The target is superoxide dismutase from Electrophorus, possibly just one domain of it.

Target sequence: MMEASREDEEQLERPGTLTETEIATIQHTWAKVYGRKEDVGVAVLIRLFTSFPLAKQYFSQFRHMQDPGEMRASVQLRQHALRVMNALHTLVENAHDAEKTAAVLRTVAKSHALRHRVEPTYFRILAGVIQEVLGEAFPEAFDAEAQGAWSKLLGVVYWHITKVYGEISWSKHTSSFYWPVPH

Starting minibinder: DNSARLMAARFYQVFFNPDDDDPELKKVFDEIEKSASKSGEENEKKLEKLLDEFFELIEERLKQ

Co-folded model of the target and the binder:
């Protein structure tokens, strides 16, 4: 069965370690983003929910919203946008400490997999949306080098999340219905 | 050092928004964010205790 290699489709190749230059680039660009973090975070959530509407299933307070104007006016959405940006802020602050970052991501990934049943592709989708919004909002700061560094940082996050999902044999169907069906 | 656990607590909030809000976790997290915006040794001790409480609650939720 050629699908036997399908676990590879869900597991990314491990990104290399962030270099000191890449970390400096991330921190420099992040400093520009942070001054506008509320508006940028709102743009991220709006882009996520308009481009990938099924992502709203994980946000009970936003599930009913269809209109970007309604989303922009929502106090609850703005508060959540700040939570996302605060999480990114701590990711950037700890980018030099790969061991700490890995340990944190493992713990968080287990909770999202087991308690919230978040499909792992949504972490990749969110990472992509973040990169798109940052590049559009800060085109001069996000040149090719910055785009590469941010892609690597967020790729490290996604890799750790998918590694945990693989270690626990997560499947949207495994715990529910078809046992012992291969993933 | 509170930085790793603060990072973890914040990451739980990115997709942690269940249909029936967990008011106990929300209350503790709101106190964590208030404490994290302040500095000083006394405040660092307060933040440490709040993070202890938060992750004890998370562990309880995971057993359910």
């Amino acid at each position: 069965m050629m699908e036997a290699s399908r676990e590879d489709e869900e597991q990314l190749e491990r990104p290399g370690t962030l270099t000191e230059t890449e970390i400096a680039t991330i921190q420099h660009t992040w400093a520009k983003v942070y001054g506008r973090k509320e508006d940028v975070g709102v743009a991220v959530l709006i882009r996520l929910f308009t481009s990938f509407p099924l992502a709203k299933q994980y946000f009970s307070q936003f599930r009913h919203m269809q209109d970007p104007g309604e989303m922009r006016a929502s106090v609850q959405l703005r508060q959540h946008a700040l939570r996302v940006m605060n999480a990114l802020h701590t990711l950037v602050e700890n980018a030099h400490d790969a061991e700490k970052t890995a340990a944190v991501l493992r713990t968080v990934a287990k909770s999202h997999a087991l308690r919230h049943r978040v499909e792992p592709t949504y972490f990749r989708i969110l990472a992509g949306v973040i990169q798109e919004v940052l590049g559009e909002a800060f085109p001069e700061a996000f040149d090719a080098e910055a785009q590469g560094a941010w892609s690597k940082l967020l790729g490290v996050v996604y890799w750790h999340i998918t590694k945990v999902y693989g270690e626990i044999s997560w499947s949207k169907h495994t715990s529910s219905f078809y046992w012992p069906v291969p993933h | 050092d509170n930085s790793a656990r603060l990072m973890a607590a914040r990451f739980y909030q990115v997709f942690f928004n269940p249909d029936d809000d967990d008011p106990e976790l929300k209350k503790v997290f709101d106190e964590i964010e208030k404490s994290a915006s302040k500095s000083g040794e006394e405040n660092e001790k307060k933040l440490e205790k709040l993070l202890d409480e938060f992750f004890e609650l998370i562990e309880e939720r995971l057993k359910q």

None of these binders has been made or tested, and all structures and effects on binding are computed.

## Trial 1: D1L, A8E, V14T

In the starting binder, Asp1 forms a salt bridge with target Lys100, and Ala8 grazes target Val104 and Val108. Binder Val14 packs against target Val84 and hydrogen-bonds through its backbone to target His80.

Together, the edits are predicted to be very harmful, and the starting design stays. The variant cannot be placed reliably on the target. A lost salt bridge or new polar groups beside nonpolar ones could be responsible, but their effects cannot be separated.

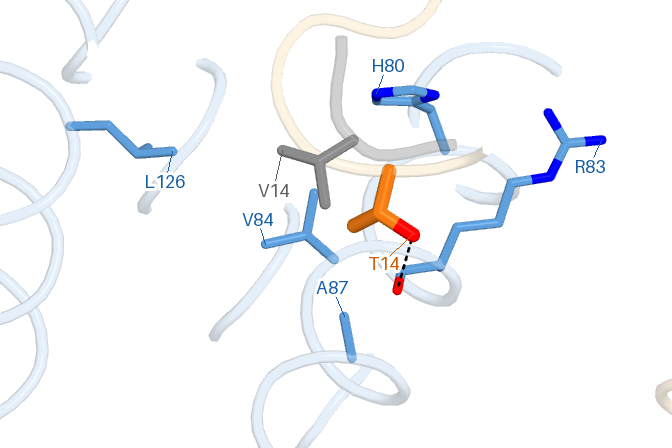
V14T near target His80, Arg83 and Val84, with the old side chain gray, the new one orange and target residues blue. Here and below, any dashes link polar atoms that lie close in one sampled model; some don't hold up in repeat predictions, and the text doesn't count them.

## Trial 2: F16H

Binder Phe16, on the first helix, rests against target His116.

The edit is predicted to be harmless but no improvement, so it is not kept. The new histidine only brushes target Tyr58, Phe59, Gln61, His80 and Arg83. Binder Asn17 now contacts target His116 and binder Asp20 meets target Arg115, which may offset the lost packing.

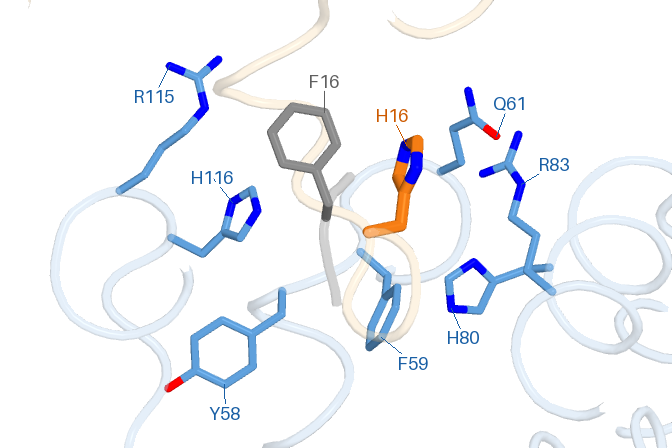
F16H with target Tyr58, Phe59, His80 and His116.

## Trial 3: E33L

Glu33, on the binder's second helix, lightly touches target Asn86.

Leucine here is expected to hurt and is dropped. It finds no lasting contact, and binder Arg10 loses its packing on target Ala87. A nonpolar side chain may be a poor match for this polar spot.

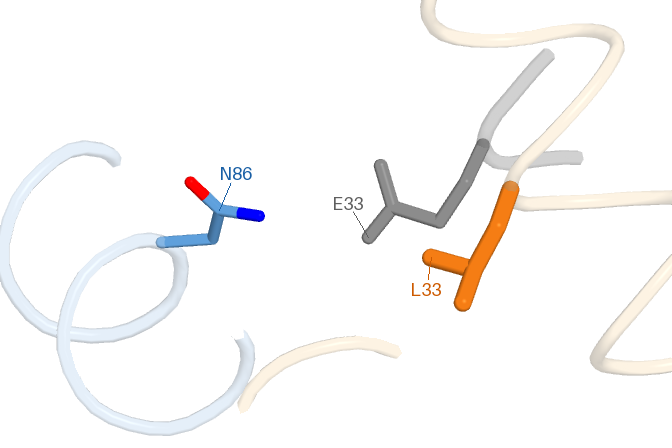
E33L beside target Asn86.

## Trial 4: E33Q

The same binder glutamate, at the fringe of target Asn86, becomes its uncharged amide counterpart.

This is computed to be unfavorable, and Glu33 stays. Glutamine still grazes target Asn86. Binder Tyr12 gains a hydrogen bond to target Ser111, while binder Arg10 slips off target Asn86. Since both replacements remove a negative charge, that charge may matter more than the faint contact suggests.

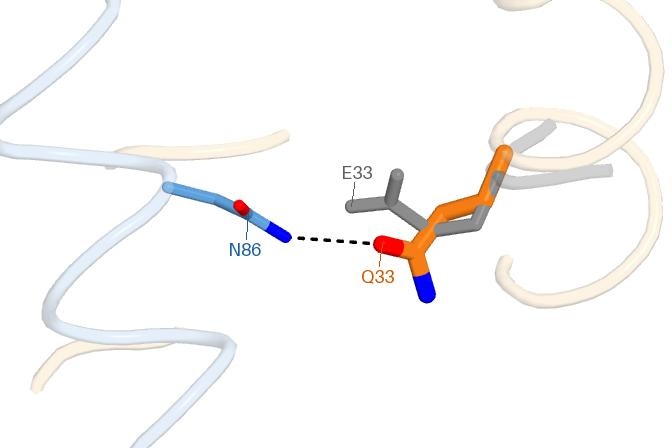
E33Q beside target Asn86.

## Trial 5: F11Q, F16K, R61K

Binder Phe11 lies against target Ala87, Leu91, Leu105 and Val108, and binder Phe16 against target His116. On the binder's third helix, Arg61 packs on target Arg115 and makes a backbone hydrogen bond to it, despite their like charges.

The combination is expected to hurt badly and is discarded. No dependable binding pose emerges. Putting polar glutamine into a hydrophobic patch is a plausible cause, though the lysines could contribute too.

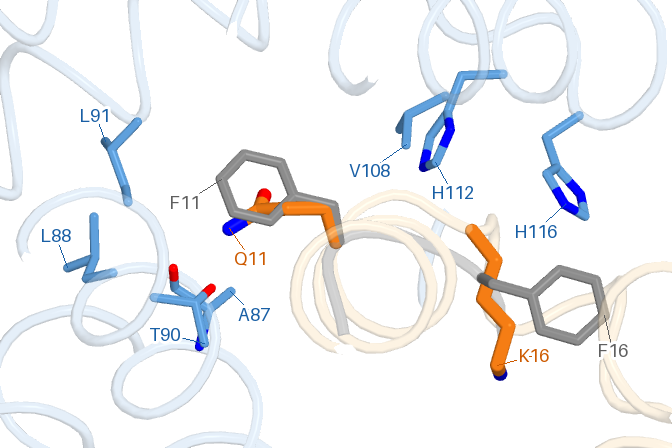
F11Q and F16K, overlaid on the earlier pose, with target Leu91, Val108, His112 and His116.

## Trial 6: R10T

Arg10, on the binder's first helix, packs along target Asn86 and Ala87.

The prediction is that threonine is harmful, so arginine remains. The variant's position on the target is uncertain. A short, branched side chain probably cannot cover the surface that arginine reaches, and it also suits a helix less well.

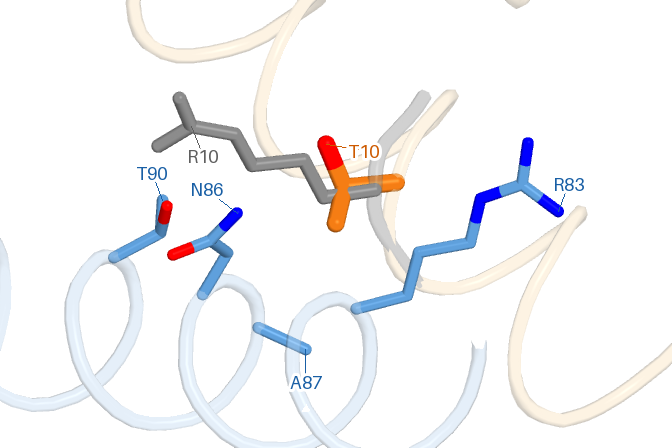
R10T with target Arg83, Asn86, Ala87 and Thr90.

## Trial 7: M7T, Q13R, F16G

Binder Met7 nestles among target Thr90, Leu91, Asn94, Thr101 and Val104. Binder Gln13 leans on target Arg83, and binder Phe16 on target His116.

This set is computed to be strongly unfavorable and is not carried forward. The model settles on no trustworthy arrangement. Each edit has a possible cost: threonine fills less space, arginine brings positive charge toward target Arg83, and glycine tends to loosen helices.

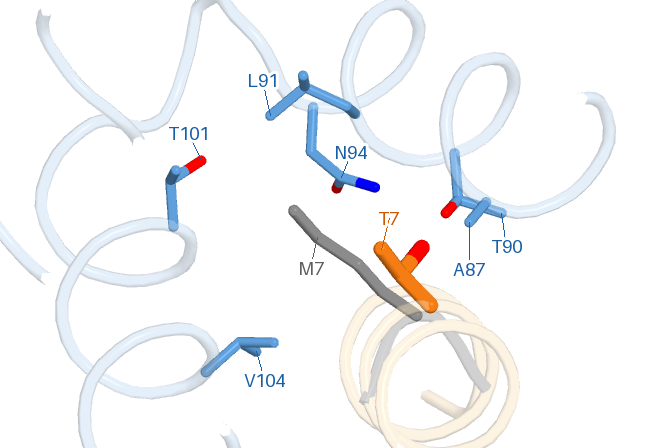
M7T, overlaid on the earlier pose, among target Thr90, Leu91, Asn94, Thr101 and Val104.

## Trial 8: S3R

Near the start of the binder's first helix, Ser3 hydrogen-bonds to target Lys100.

Arginine is predicted to be harmful here, and serine is retained. The new side chain merely skims target Asn94. The likely cost is that a hydrogen-bond acceptor for the lysine gives way to a group of the same charge.

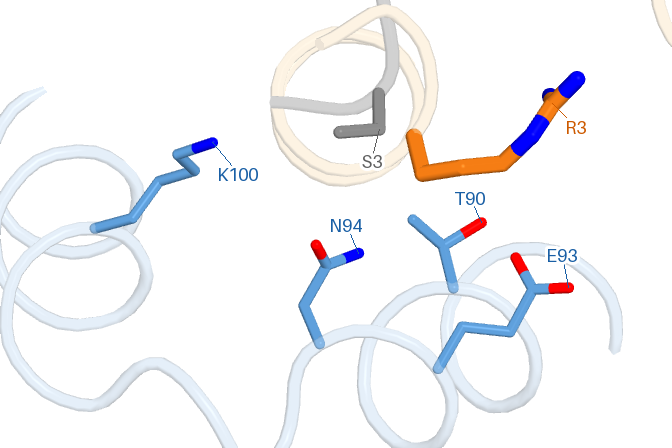
S3R with target Glu93, Asn94 and Lys100.

## Trial 9: F11V

This edit changes only binder Phe11, whose ring covers target Ala87, Leu91, Leu105 and Val108.

Valine is expected to hurt, leaving the best design so far unchanged. Its binding pose is too uncertain to interpret. Valine is hydrophobic but probably too short to fill the space the ring leaves.

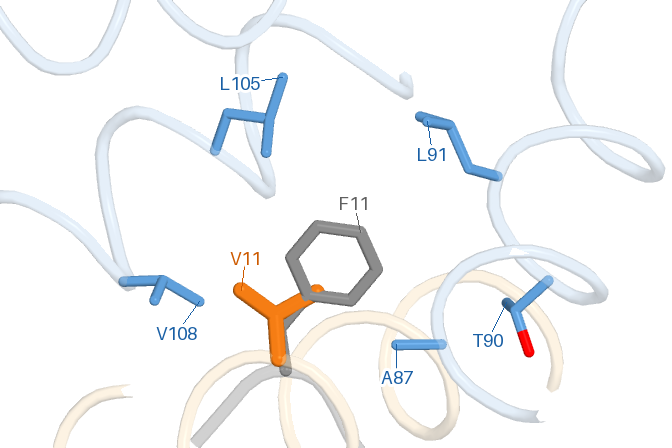
F11V with target Ala87, Leu91, Leu105 and Val108.

## Trial 10: F11M

Binder Phe11, on that same nonpolar patch, now becomes methionine.

The computed effect is neutral, and phenylalanine stays. Methionine packs against target Ala87, Val104 and Val108, although binder Arg10 loses touch with target Asn86. The site seems to need hydrophobic bulk and reach more than an aromatic ring.

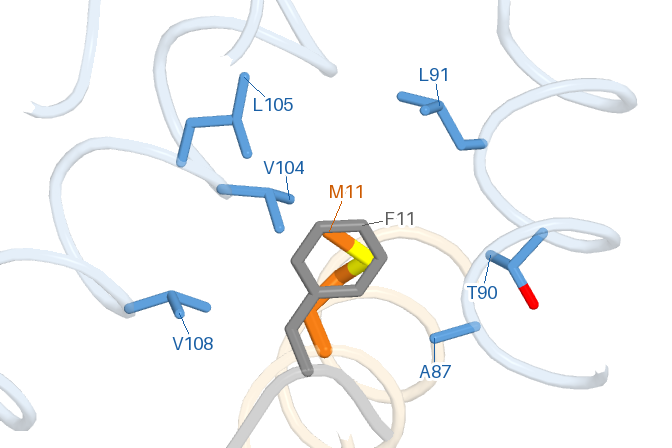
F11M with target Ala87, Leu91, Val104 and Val108.

## Trial 11: P18M

Pro18 sits in the loop after the binder's first helix and has no consistent contact with the target.

Methionine is predicted to be helpful, and this variant becomes the best design so far. The new residue has no consistent contact in this model either, so contacts do not explain the gain. Removing proline's backbone constraint might let the loop settle differently.

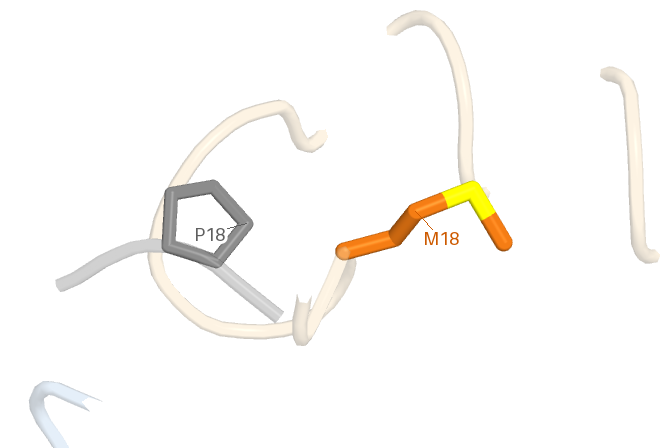
P18M, with the old binder overlaid on the new pose and no target residue near enough to draw.

## Trial 12: Q13Y

In the best design so far, which carries Met18, binder Gln13 only grazes target His80 and Arg83.

The edit is expected to help greatly and is kept. Tyrosine packs on target Arg83, and an aromatic face is a good partner for arginine's flat, charged end. Binder Asp30 also gains a salt bridge to that arginine, while binder Arg10 and Asp19 hydrogen-bond to the backbones of target Asn86 and Ser60, respectively. The ring may steady the surrounding interface.

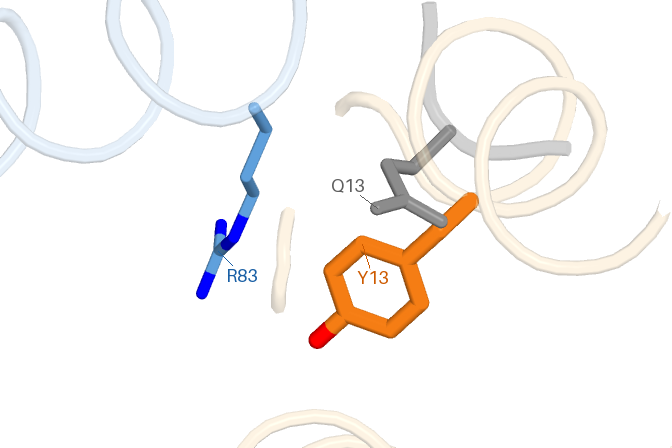
Q13Y beside target Arg83.

## Trial 13: F16N, F55L, I58V

With Met18 and Tyr13 in place, binder Phe16 packs on target His112 and Arg115. Phe55 and Ile58, on the binder's third helix, make no regular contact with the target.

The set is computed to be favorable, and all three edits join the best design so far. Asn16 hydrogen-bonds to target Ser111 and the backbone of target His112, packs on target His112 and His116, and bonds through its own backbone to the latter. Binder Leu55 and Val58 stay clear of the target, while binder Leu62 gains packing on target Ser111. Asparagine's fit to this polar site is an appealing explanation, but the trial does not isolate it.

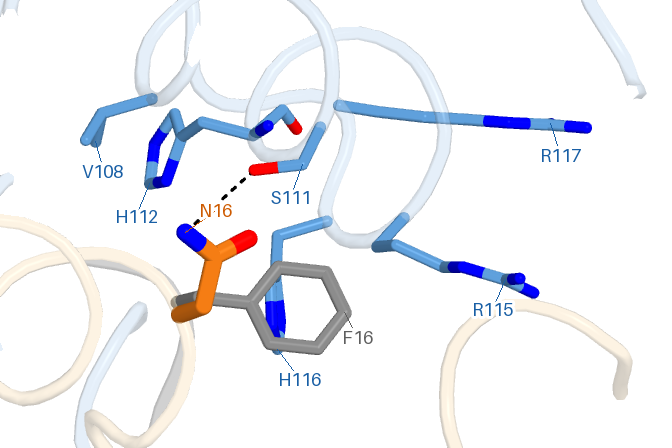
F16N with target Ser111, His112, Arg115 and His116.

## Trial 14: F11D

Binder Phe11 still occupies the patch formed by target Ala87, Leu91, Leu105 and Val108.

Aspartate is predicted to be very harmful and is rejected. The variant has no credible docked position. Burying a short, charged side chain here would probably sacrifice packing and strip water from the charge without offering it a partner.

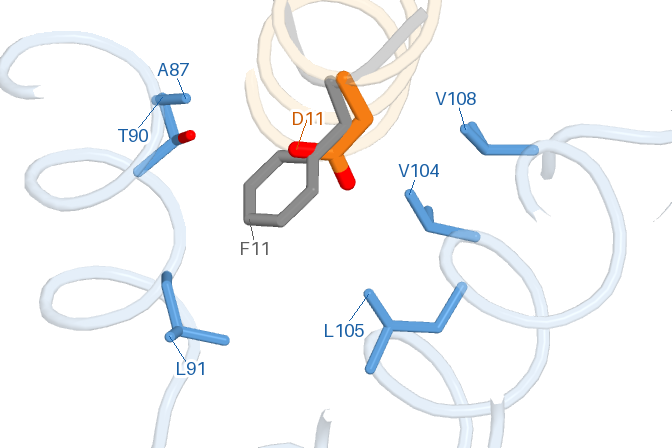
F11D, overlaid on the earlier pose, with target Ala87, Leu91, Leu105 and Val108.

## Trial 15: M7N

Binder Met7, one helical turn from Phe11, packs among target Thr90, Leu91, Asn94, Thr101 and Val104.

This edit is expected to hurt severely, so methionine stays. The complex can no longer be modelled with confidence. Asparagine is shorter and polar, and likely cannot replace methionine's flexible, nonpolar packing.

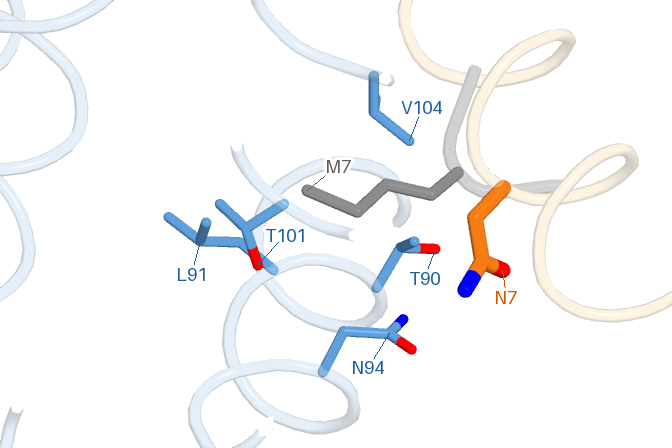
M7N among target Thr90, Leu91, Asn94, Thr101 and Val104.

## Trial 16: N16K

Binder Asn16 hydrogen-bonds with target Ser111, His112 and His116 and packs on both histidines.

Lysine is computed to be unfavorable and is not adopted. It packs on target His116 and makes a backbone hydrogen bond to target His112, but the bond to target Ser111 is gone. The binder's loop also rearranges: Asp19 pairs with target Arg63, Asp20 trades target Arg83 for Arg115, and Met18 loses the packing it had by now gained on target Tyr58 and Tyr122. A compact amide appears to fit better than a long, positive side chain.

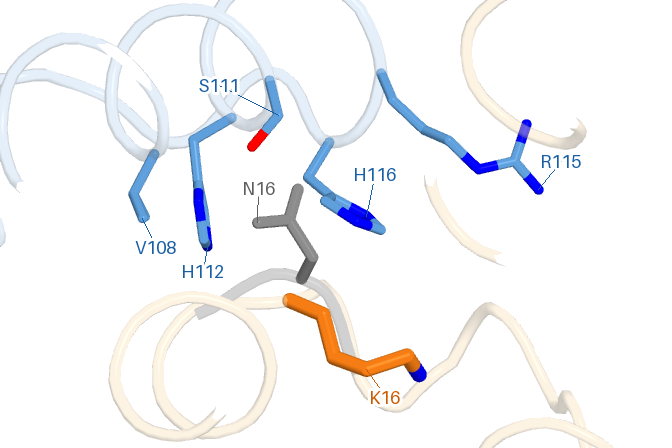
N16K with target Ser111, His112, Arg115 and His116.

## Trial 17: Q64E

Gln64, the binder's last residue, makes no sustained contact with the target.

Glutamate is predicted to be harmless, with no gain, and is not kept. It too finds no partner, and binder Met18 loses contact with target Tyr58. This terminus probably contributes little.

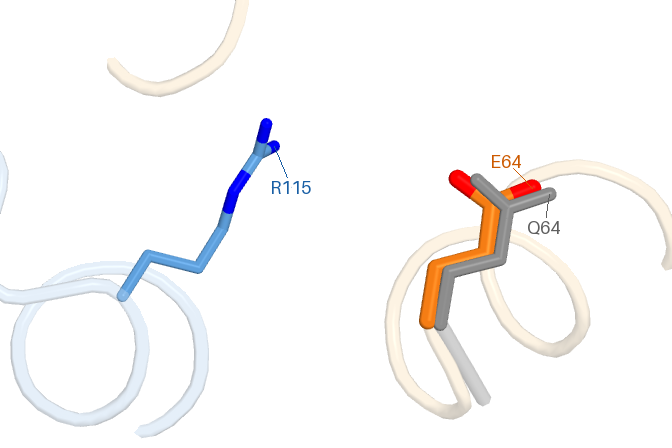
Q64E with target Arg115.

## What this target wants

The best design overall comes from trial 13 and carries Q13Y, F16N, P18M, F55L and I58V. It is predicted to bind far better than the start, with a confidently modelled interface.

Final sequence: DNSARLMAARFYYVFNNMDDDDPELKKVFDEIEKSASKSGEENEKKLEKLLDEFLELVEERLKQ

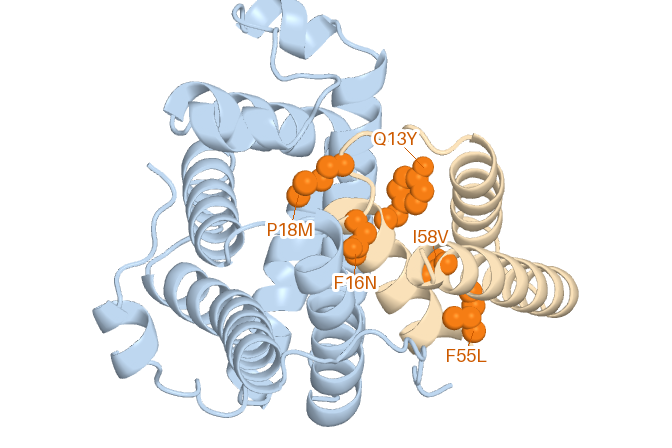
The final complex, with the target pale blue, the binder pale orange and the changed side chains as orange spheres.

The predictions favor large nonpolar side chains along the binder's first helix: methionine at 7, and phenylalanine or methionine at 11, facing the target's patch around Leu91, Val104 and Val108. Binder Val14 and Phe15 extend this face, the latter against target His112, Tyr122, Phe123 and Leu126, though neither was tested alone. In the final model, binder Met18 adds loop packing on target Tyr58, Phe59, Val118 and Tyr122.

Around that core, the predictions favor tyrosine at binder position 13 against target Arg83, which also pairs with binder Asp20 and Asp30. They favor asparagine over lysine at 16, by target Ser111 and His112. They also favor keeping binder Ser3 by target Lys100, and binder Arg10 and Glu33 by target Asn86. The changes they warn against are short side chains at binder positions 7, 10 and 11, especially polar or charged ones in the core, positive charge at 3, and loss of the negative charge at 33.